# Nanobody variants against UPF0235 protein A2544_00525

The target was UPF0235 protein A2544_00525, from Bacteria candidate phyla.

Target sequence: MKVFVKAKPNAKENKIIPPPLRLVPENEEWYTVSVKEPPIESRANEAITKLLAEHFKVSRSQVRLISGATSKRKVFEIRK

Starting nanobody, numbered sequentially along the chain: DVQLVESGGGLVQAGGSLRLSCAASGFSFIEAKGYWGRQAPGKGREWVSGINYDGSSTAYASSVKGRFTISRDNAKNTLYLQMNNLKPEDTALYYCARTVTAGSPRIDFYWGQGTQVTVSS

This is the structural model for those sequences.
């Protein structure tokens, strides 16, 4: 399962906002993920991985960043 | 080979109830939003209800809110629509649809062929 993430580093809190459920569906689905960590090195990406693992109730080893390591628009894979 | 098969439609008196099912195959590893839509004779297709991938959020058209309940059983890859207090205006071909996540964030839909619901007065 692929999850498309808009990252917000340097946030006040760690938070995940799933794509909203609307009766008329949106054209794109993005998870908005805010993390306190800075957008440098692997810190933000590791924090996002942790939040995704908690949200989907999986272990961190089941969550893999597959593209966008240095981008605010990231693709993660969730192995279940 | 993604396939969605609706069932549970039929003829029912006004005030009655039906439960629709939508069985999915060909994407057992895809967790996606589920939707019900309907099309009455001579009208365009309208969205009826939606449910997110884990069932924690639901949405309904105002015309069915309080009467219809969407649910899902992810272990069975099945989407449900419980329809209570049916009215003649609910007569339509009912379709399930599921979103899929491909290589992009764009939403694509797989649609079923539909199950007929006819409500007599």
């Amino acid at each position: 399962m692929k999850v498309f993430v808009k990252a917000k580093p340097n946030a006040k809190e760690n938070k995940i906002i799933p794509p909203p459920l609307r009766l008329v569906p949106e054209n794109e689905e993005w998870y908005t993920v805010s993390v306190k960590e800075p957008p440098i090195e692997s810190r933000a990406n590791e924090a996002i991985t942790k939040l995704l693992a908690e949200h989907f109730k999986v272990s961190r080893s089941q969550v893999r960043l597959i593209s966008g390591a240095t981008s605010k628009r990231k693709v993660f894979e969730i192995r279940k | 080979d993604v396939q969605l098969v609706e069932s549970g439609g039929g003829l029912v008196q006004a005030g009655g109830s039906l439960r629709l099912s939508c069985a999915a195959s060909g994407f057992s590893f895809i967790e996606a939003k589920g939707y019900w839509g309907r099309q009455a004779p001579g009208k365009g297709r309208e969205w009826v209800s939606g449910i997110n991938y884990d069932g924690s959020s639901t949405a309904y058209a105002s015309s069915v809110k309080g009467r219809f309940t969407i649910s899902r059983d992810n272990a069975k890859n099945t989407l449900y629509l419980q329809m209570n207090n049916l009215k003649p205006e609910d007569t339509a071909l009912y379709y399930c649809a599921r979103t899929v996540t491909a290589g992009s964030p764009r939403i694509d839909f797989y649609w079923g062929q539909g199950t007929q619901v006819t409500v007599s007065s």

All structures and outcomes here were predicted computationally, and none was checked by experiment.

## CDR2 and CDR3 along the target loop

Round 1 introduced S57R in CDR2 and I107V in CDR3, and predicted binding improved. Serine had only grazed target L21, whereas the longer arginine lay against target P18 and L21 and hydrogen-bonded to the P19 backbone. Valine kept the backbone hydrogen bond to target N27 but lost contact with E28. Arginine's reach may have helped, although the substitutions were not separated. This variant became the baseline.

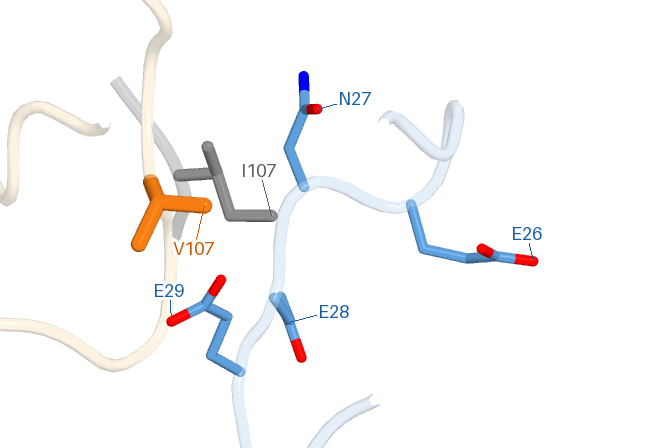
Binder I107V beside target E26, N27, E28 and E29, with the old side chain gray, the new one orange and target residues blue. Throughout, dashed lines are the polar contacts of just the one model drawn; the discussion ignores those that don't recur across predictions.

Round 2 combined G50A, T99I and P105A, leaving predicted binding essentially unchanged. Binder A50 and I99 made fuller contact with target L21 and E29, respectively. Like proline, A105 touched target F4 and W30 and kept a backbone hydrogen bond to E29. Losses nearby, including binder Y35's contacts with target L21 and L23, may have offset the gains. The baseline stayed.

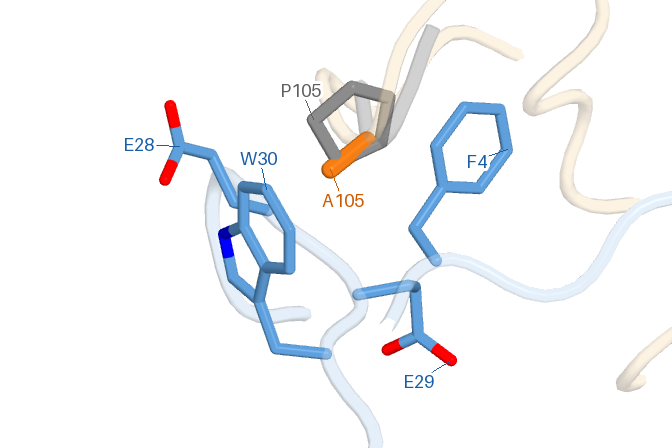
Binder P105A with target F4, E28, E29 and W30.

In round 3, Y53S and P105G sharply reduced predicted binding and were dropped. In the baseline, Y53 had rested against target F56 and K80, and P105 against target F4 and W30. The variant could not be placed reliably, so the cost of removing both rings, perhaps less packing and a looser CDR3, could only be inferred.

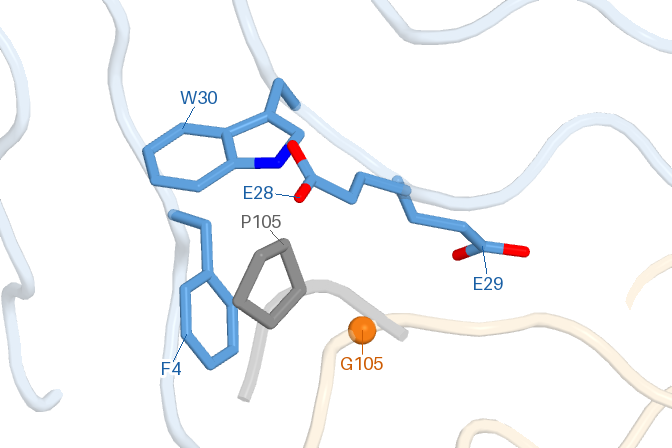
Binder P105G with target F4, E28, E29 and W30.

Round 4 paired S104G with V107Y, and predicted binding fell far below the baseline. S104 had brushed target F4, while V107 had sat against target N27 and E29. No dependable complex emerged, though tyrosine may have been too bulky beside this loop. Neither substitution was kept.

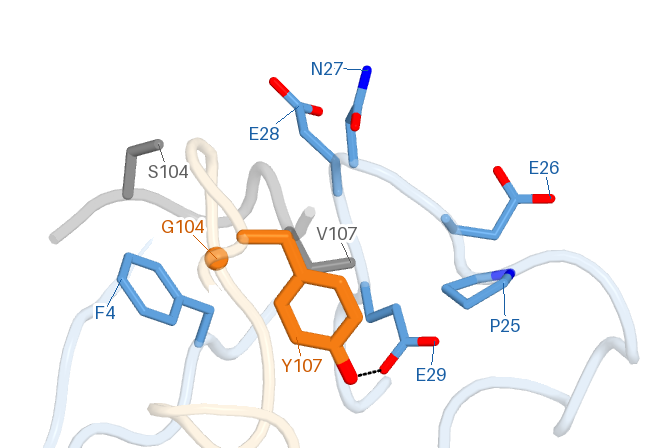
Binder V107Y and S104G near target F4 and P25 through E29.

Round 5 tested F109V alone, which improved predicted binding and set a new baseline. Phenylalanine had leaned on target L23, while valine only skimmed target P25. Elsewhere, binder K33 gained a hydrogen bond to the target P20 backbone, and binder Y35 and W47 traded contacts with target L23 and L21 for P25 and V24. The smaller side chain may have let the loop settle more favorably.

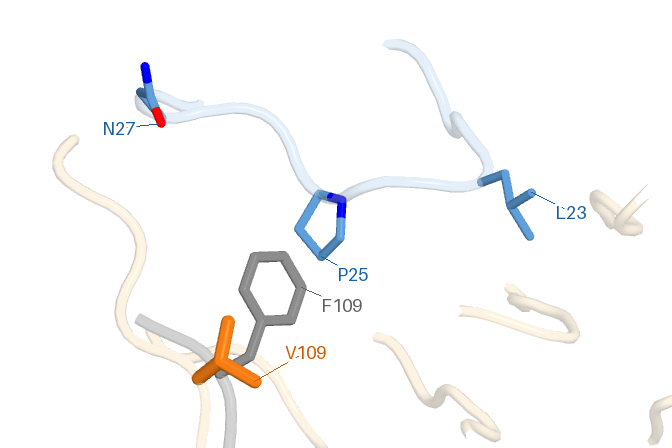
Binder F109V with target L23, P25 and N27.

## CDR3 and the surface around target F4 and E29

With E31L, S104G and P105G in round 6, predicted binding was reduced, so the baseline held. L31 in CDR1 kept contact with target M1 and added I78, while G104 made only glancing contacts. G105 preserved the backbone bond to target E29 but gave up proline's packing against F4, E28 and W30, a plausible source of the decline.

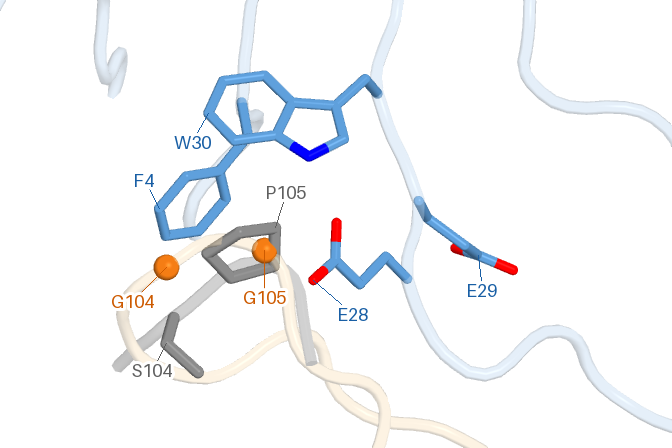
Binder P105G and S104G with target F4, E28, E29 and W30.

Round 7 tried N52T and V107I, which reduced predicted binding and were set aside. Threonine met target L21 more fully than asparagine had, and isoleucine reproduced valine's contacts with target E26 through E29. The contacts did not explain the loss.

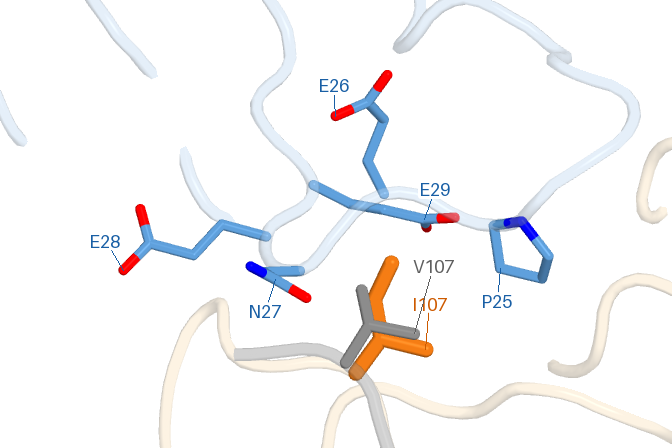
Binder V107I alongside target P25 through E29.

Round 8 brought together E31F, T101P and P105G. Predicted binding was greatly reduced, and the variant was discarded. Its position on the target was uncertain. Previously E31 had touched target M1, T101 target F4 and E29, and P105 target F4, E28 and W30. Proline restricts the backbone, so moving it within CDR3 may have distorted the loop.

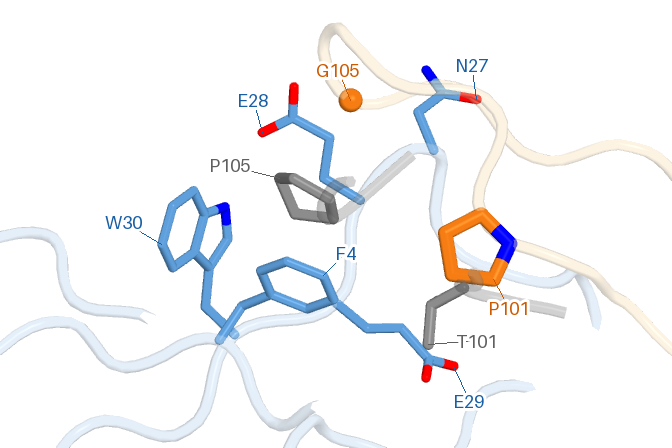
Binder P105G and T101P, overlaid on the earlier design's pose, near target F4, E29 and W30.

G50I, N52Y and P105R, in round 9, also caused a steep drop in predicted binding and were not retained. G50 and N52 had lain at the edge of target L21, and P105 against target F4, E28 and W30. Three larger side chains may have crowded these surfaces, but there was no trustworthy arrangement to inspect.

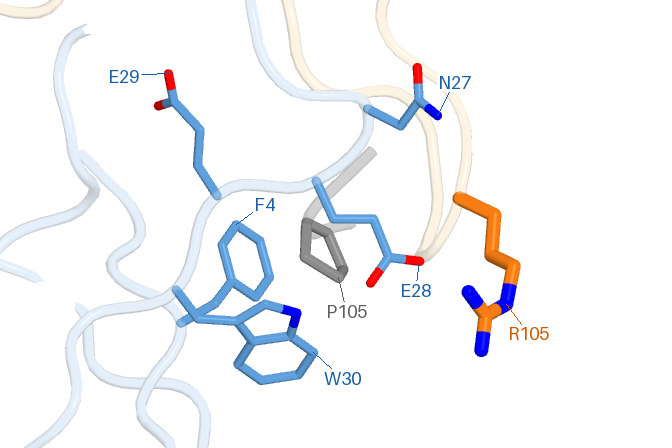
Binder P105R, overlaid on the earlier design's pose, near target F4, E28, E29 and W30.

Round 10 made T101Y and S104M, and predicted binding was much reduced. Tyrosine kept threonine's contact with target F4 but not E29, and methionine reached target F4 and V75. Binder P105 lost its backbone bond to target E29, and binder V107 lost target E26 and E28, suggesting that the added bulk displaced CDR3. The baseline remained.

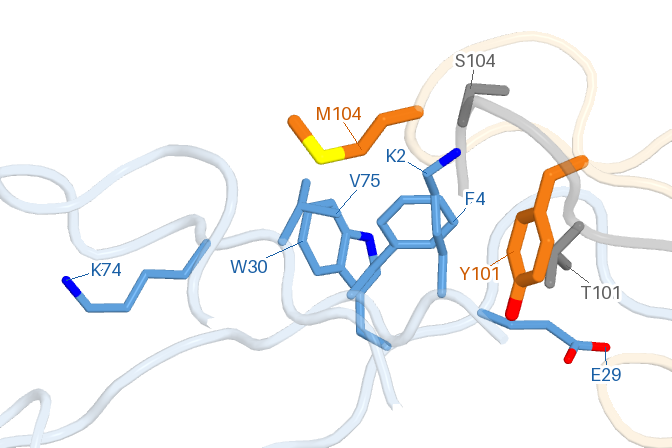
Binder T101Y and S104M with target F4, E29, W30 and V75.

In round 11, T101R and G103K lowered predicted binding and were rejected. Arginine stayed against target F4, formed a salt bridge with E29 and hydrogen-bonded to the K2 backbone. Lysine, like glycine before it, scarcely met target F4. These contacts did not account for the result, though ordering long charged side chains can be costly.

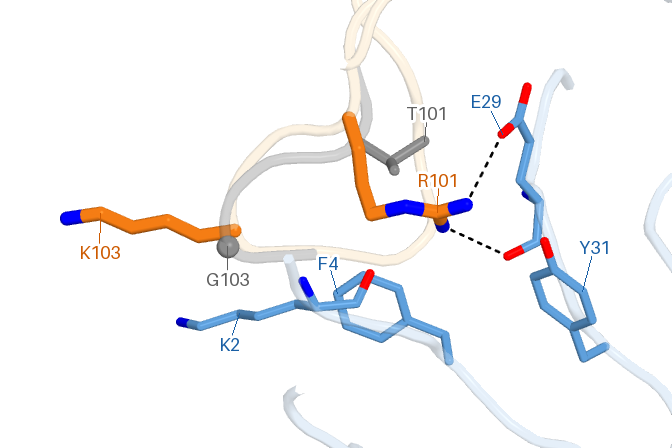
Binder T101R and G103K with target K2, F4, E29 and Y31.

## CDR1, the target's chain ends and its loop

Round 12 combined E31L, S104G and V107I. Predicted binding improved, and all three entered the baseline. Where glutamate had touched only target M1, leucine lay against the hydrophobic group of M1, F56 and I78, and binder F27 gained target I78, R79 and K80. G104 formed a backbone hydrogen bond with target E29. I107 sat against target P25 and E29, without valine's backbone bond to N27. Round 6 had shared E31L and S104G, so the contrast pointed to keeping P105, restoring I107, or both.

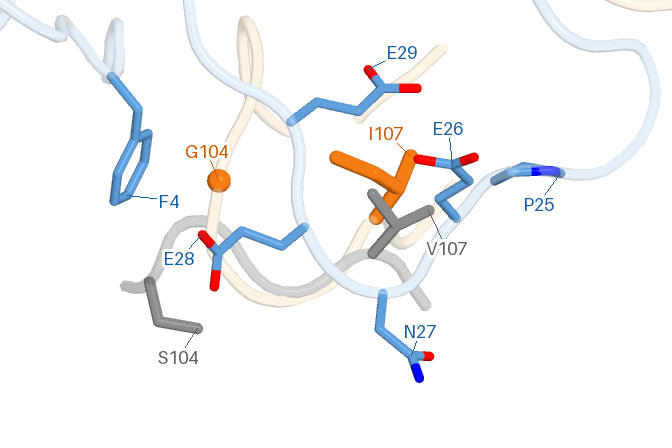
Binder V107I and S104G near target F4 and P25 through E29.

Round 13 tested L31Y and I107S, which severely reduced predicted binding and were abandoned. The complex could not be modelled with confidence. Tyrosine may have fitted poorly in leucine's place among target M1, F56 and I78, and serine offered little to replace isoleucine's nonpolar contact with target P25.

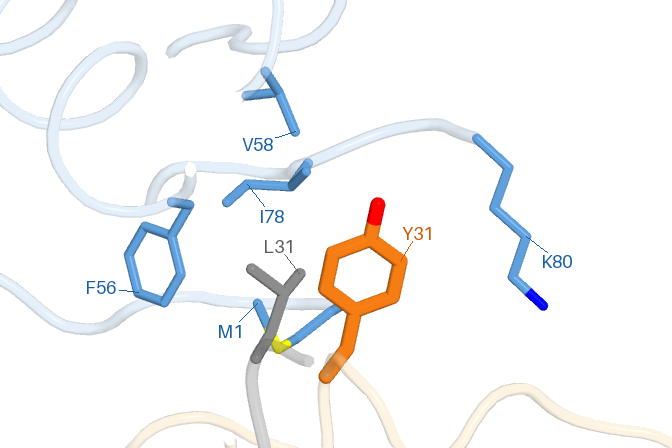
Binder L31Y with target M1, F56, V58, I78 and K80.

After Y35F, R106Q and I107W in round 14, predicted binding was far lower, and the baseline stood. Y35 had hydrogen-bonded to the target R22 backbone, and R106 had paired its backbone with target N27. Losing the tyrosine hydroxyl or forcing tryptophan beside target P25 and E29 could have hurt, but no reliable structure was available to tell.

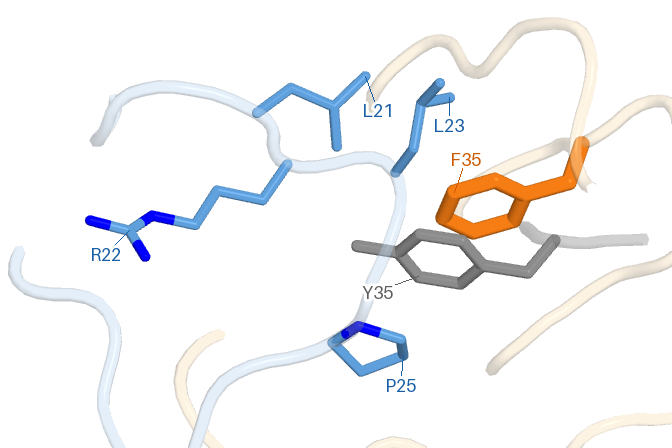
Binder Y35F with target L21, R22, L23 and P25.

Round 15 introduced S28I, K33W and G103H. The reduction in predicted binding was large, and none was carried forward. S28 had touched target M1, and G103 had lightly met target F4, E29 and Y31. K33 had bonded to the target P20 backbone and formed a salt bridge with E29, which tryptophan cannot make. With the variant's placement unresolved, that was only one possible cause.

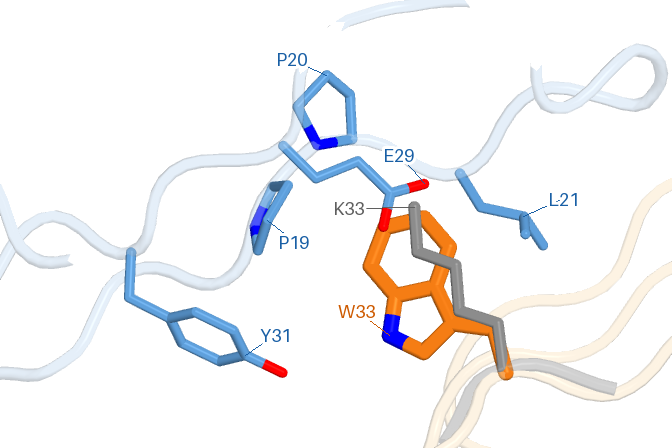
Binder K33W with target P20, L21 and E29.

## CDR2 and CDR3 around the target helix and strands

In round 16, Y53F and R106K improved predicted binding, giving a new baseline. Phenylalanine stayed against target H55 and F56 but lacked tyrosine's hydrogen bond to H55 and its contacts with target P18 and Y31. K106 lost arginine's backbone bond to target N27 and found no lasting partner, while binder T101 gained target K2. With mostly losses, the contacts left the improvement unexplained.

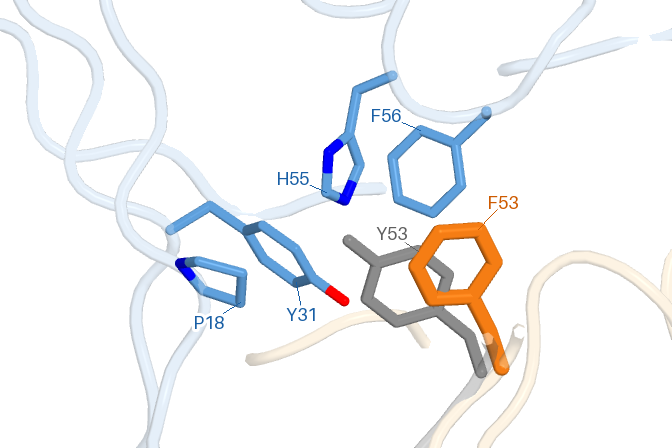
Binder Y53F with target P18, Y31, H55 and F56.

Round 17 paired N52I with G104Q, and predicted binding dropped steeply. N52 had only grazed target L21, whereas G104 had made a backbone bond to target E29. Glutamine may have disfavored a backbone shape open to glycine, but the variant had no credible placement and N52I could also have contributed. Both were dropped.

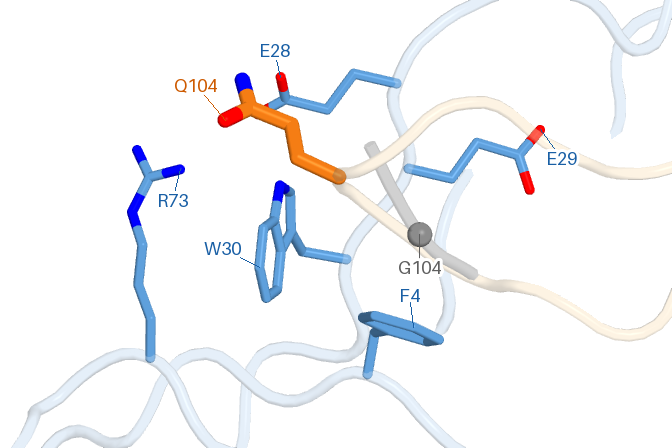
Binder G104Q, overlaid on the earlier design's pose, near target F4, E29, W30 and R73.

Round 18 tested V100Y alone, which reduced predicted binding and was not kept. Valine had hardly reached target M1. Tyrosine lay against target K80, and binder T101 gained a backbone bond to target K2, but binder F27 lost target I78, R79 and K80. The new ring appeared to displace a more useful contact.

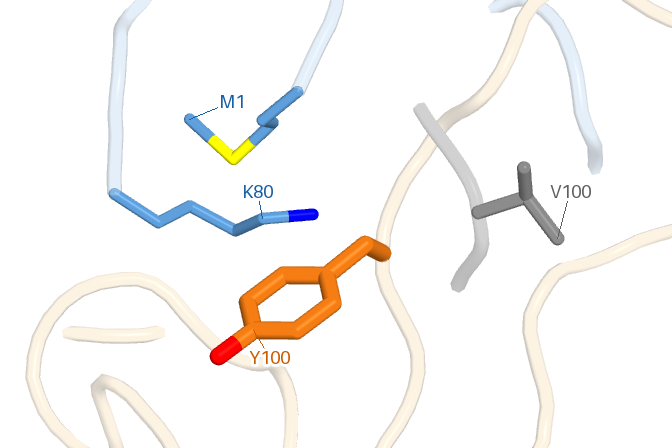
Binder V100Y with target M1 and K80.

## The whole interface

The best design came from round 16, with predicted binding greatly improved over the start and a moderately confident interface. It carried E31L, Y53F, S57R, S104G, R106K and F109V, and position 107 had returned to isoleucine.

Final sequence: DVQLVESGGGLVQAGGSLRLSCAASGFSFILAKGYWGRQAPGKGREWVSGINFDGSRTAYASSVKGRFTISRDNAKNTLYLQMNNLKPEDTALYYCARTVTAGGPKIDVYWGQGTQVTVSS

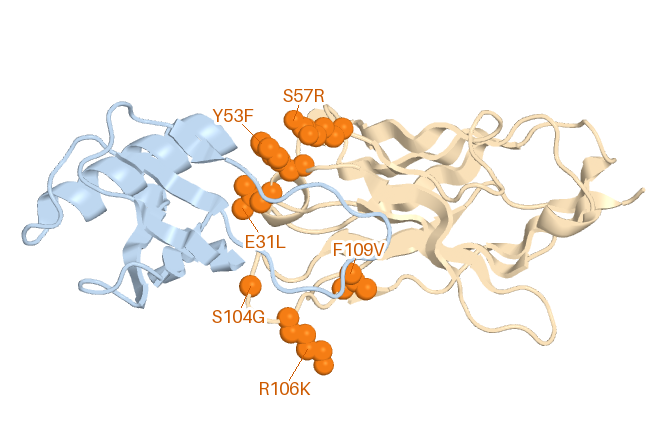
The final complex, with the target pale blue, the binder pale orange and side chains that differ from the start as orange spheres.

The predictions favored hydrophobic side chains around the target's chain ends and helix: binder F27 against target V58 and I78 through K80, L31 against target M1, F56 and I78, and F53 against target H55 and F56. Along the target loop from P20 to E29, the favored design used a positive charge at binder K33, a hydrogen-bonding ring at Y35, and packing from W47, R57, A59 and the branched aliphatic I107.

In CDR3, the predictions favored compact residues and backbone pairing. Binder A102 bonded to target K2 and F4, G104 bonded to target E29, and T101 and P105 covered target F4. Valine over phenylalanine at binder position 109 was the only gain isolated by a single substitution, and tyrosine at 100 the only isolated loss. The combined variants argued more tentatively against bulky residues at 101, 103 and 104, aromatics or serine at 107, glycine at 105, and giving up the polar groups of K33 and Y35. Extra contacts alone did not reliably improve predicted binding.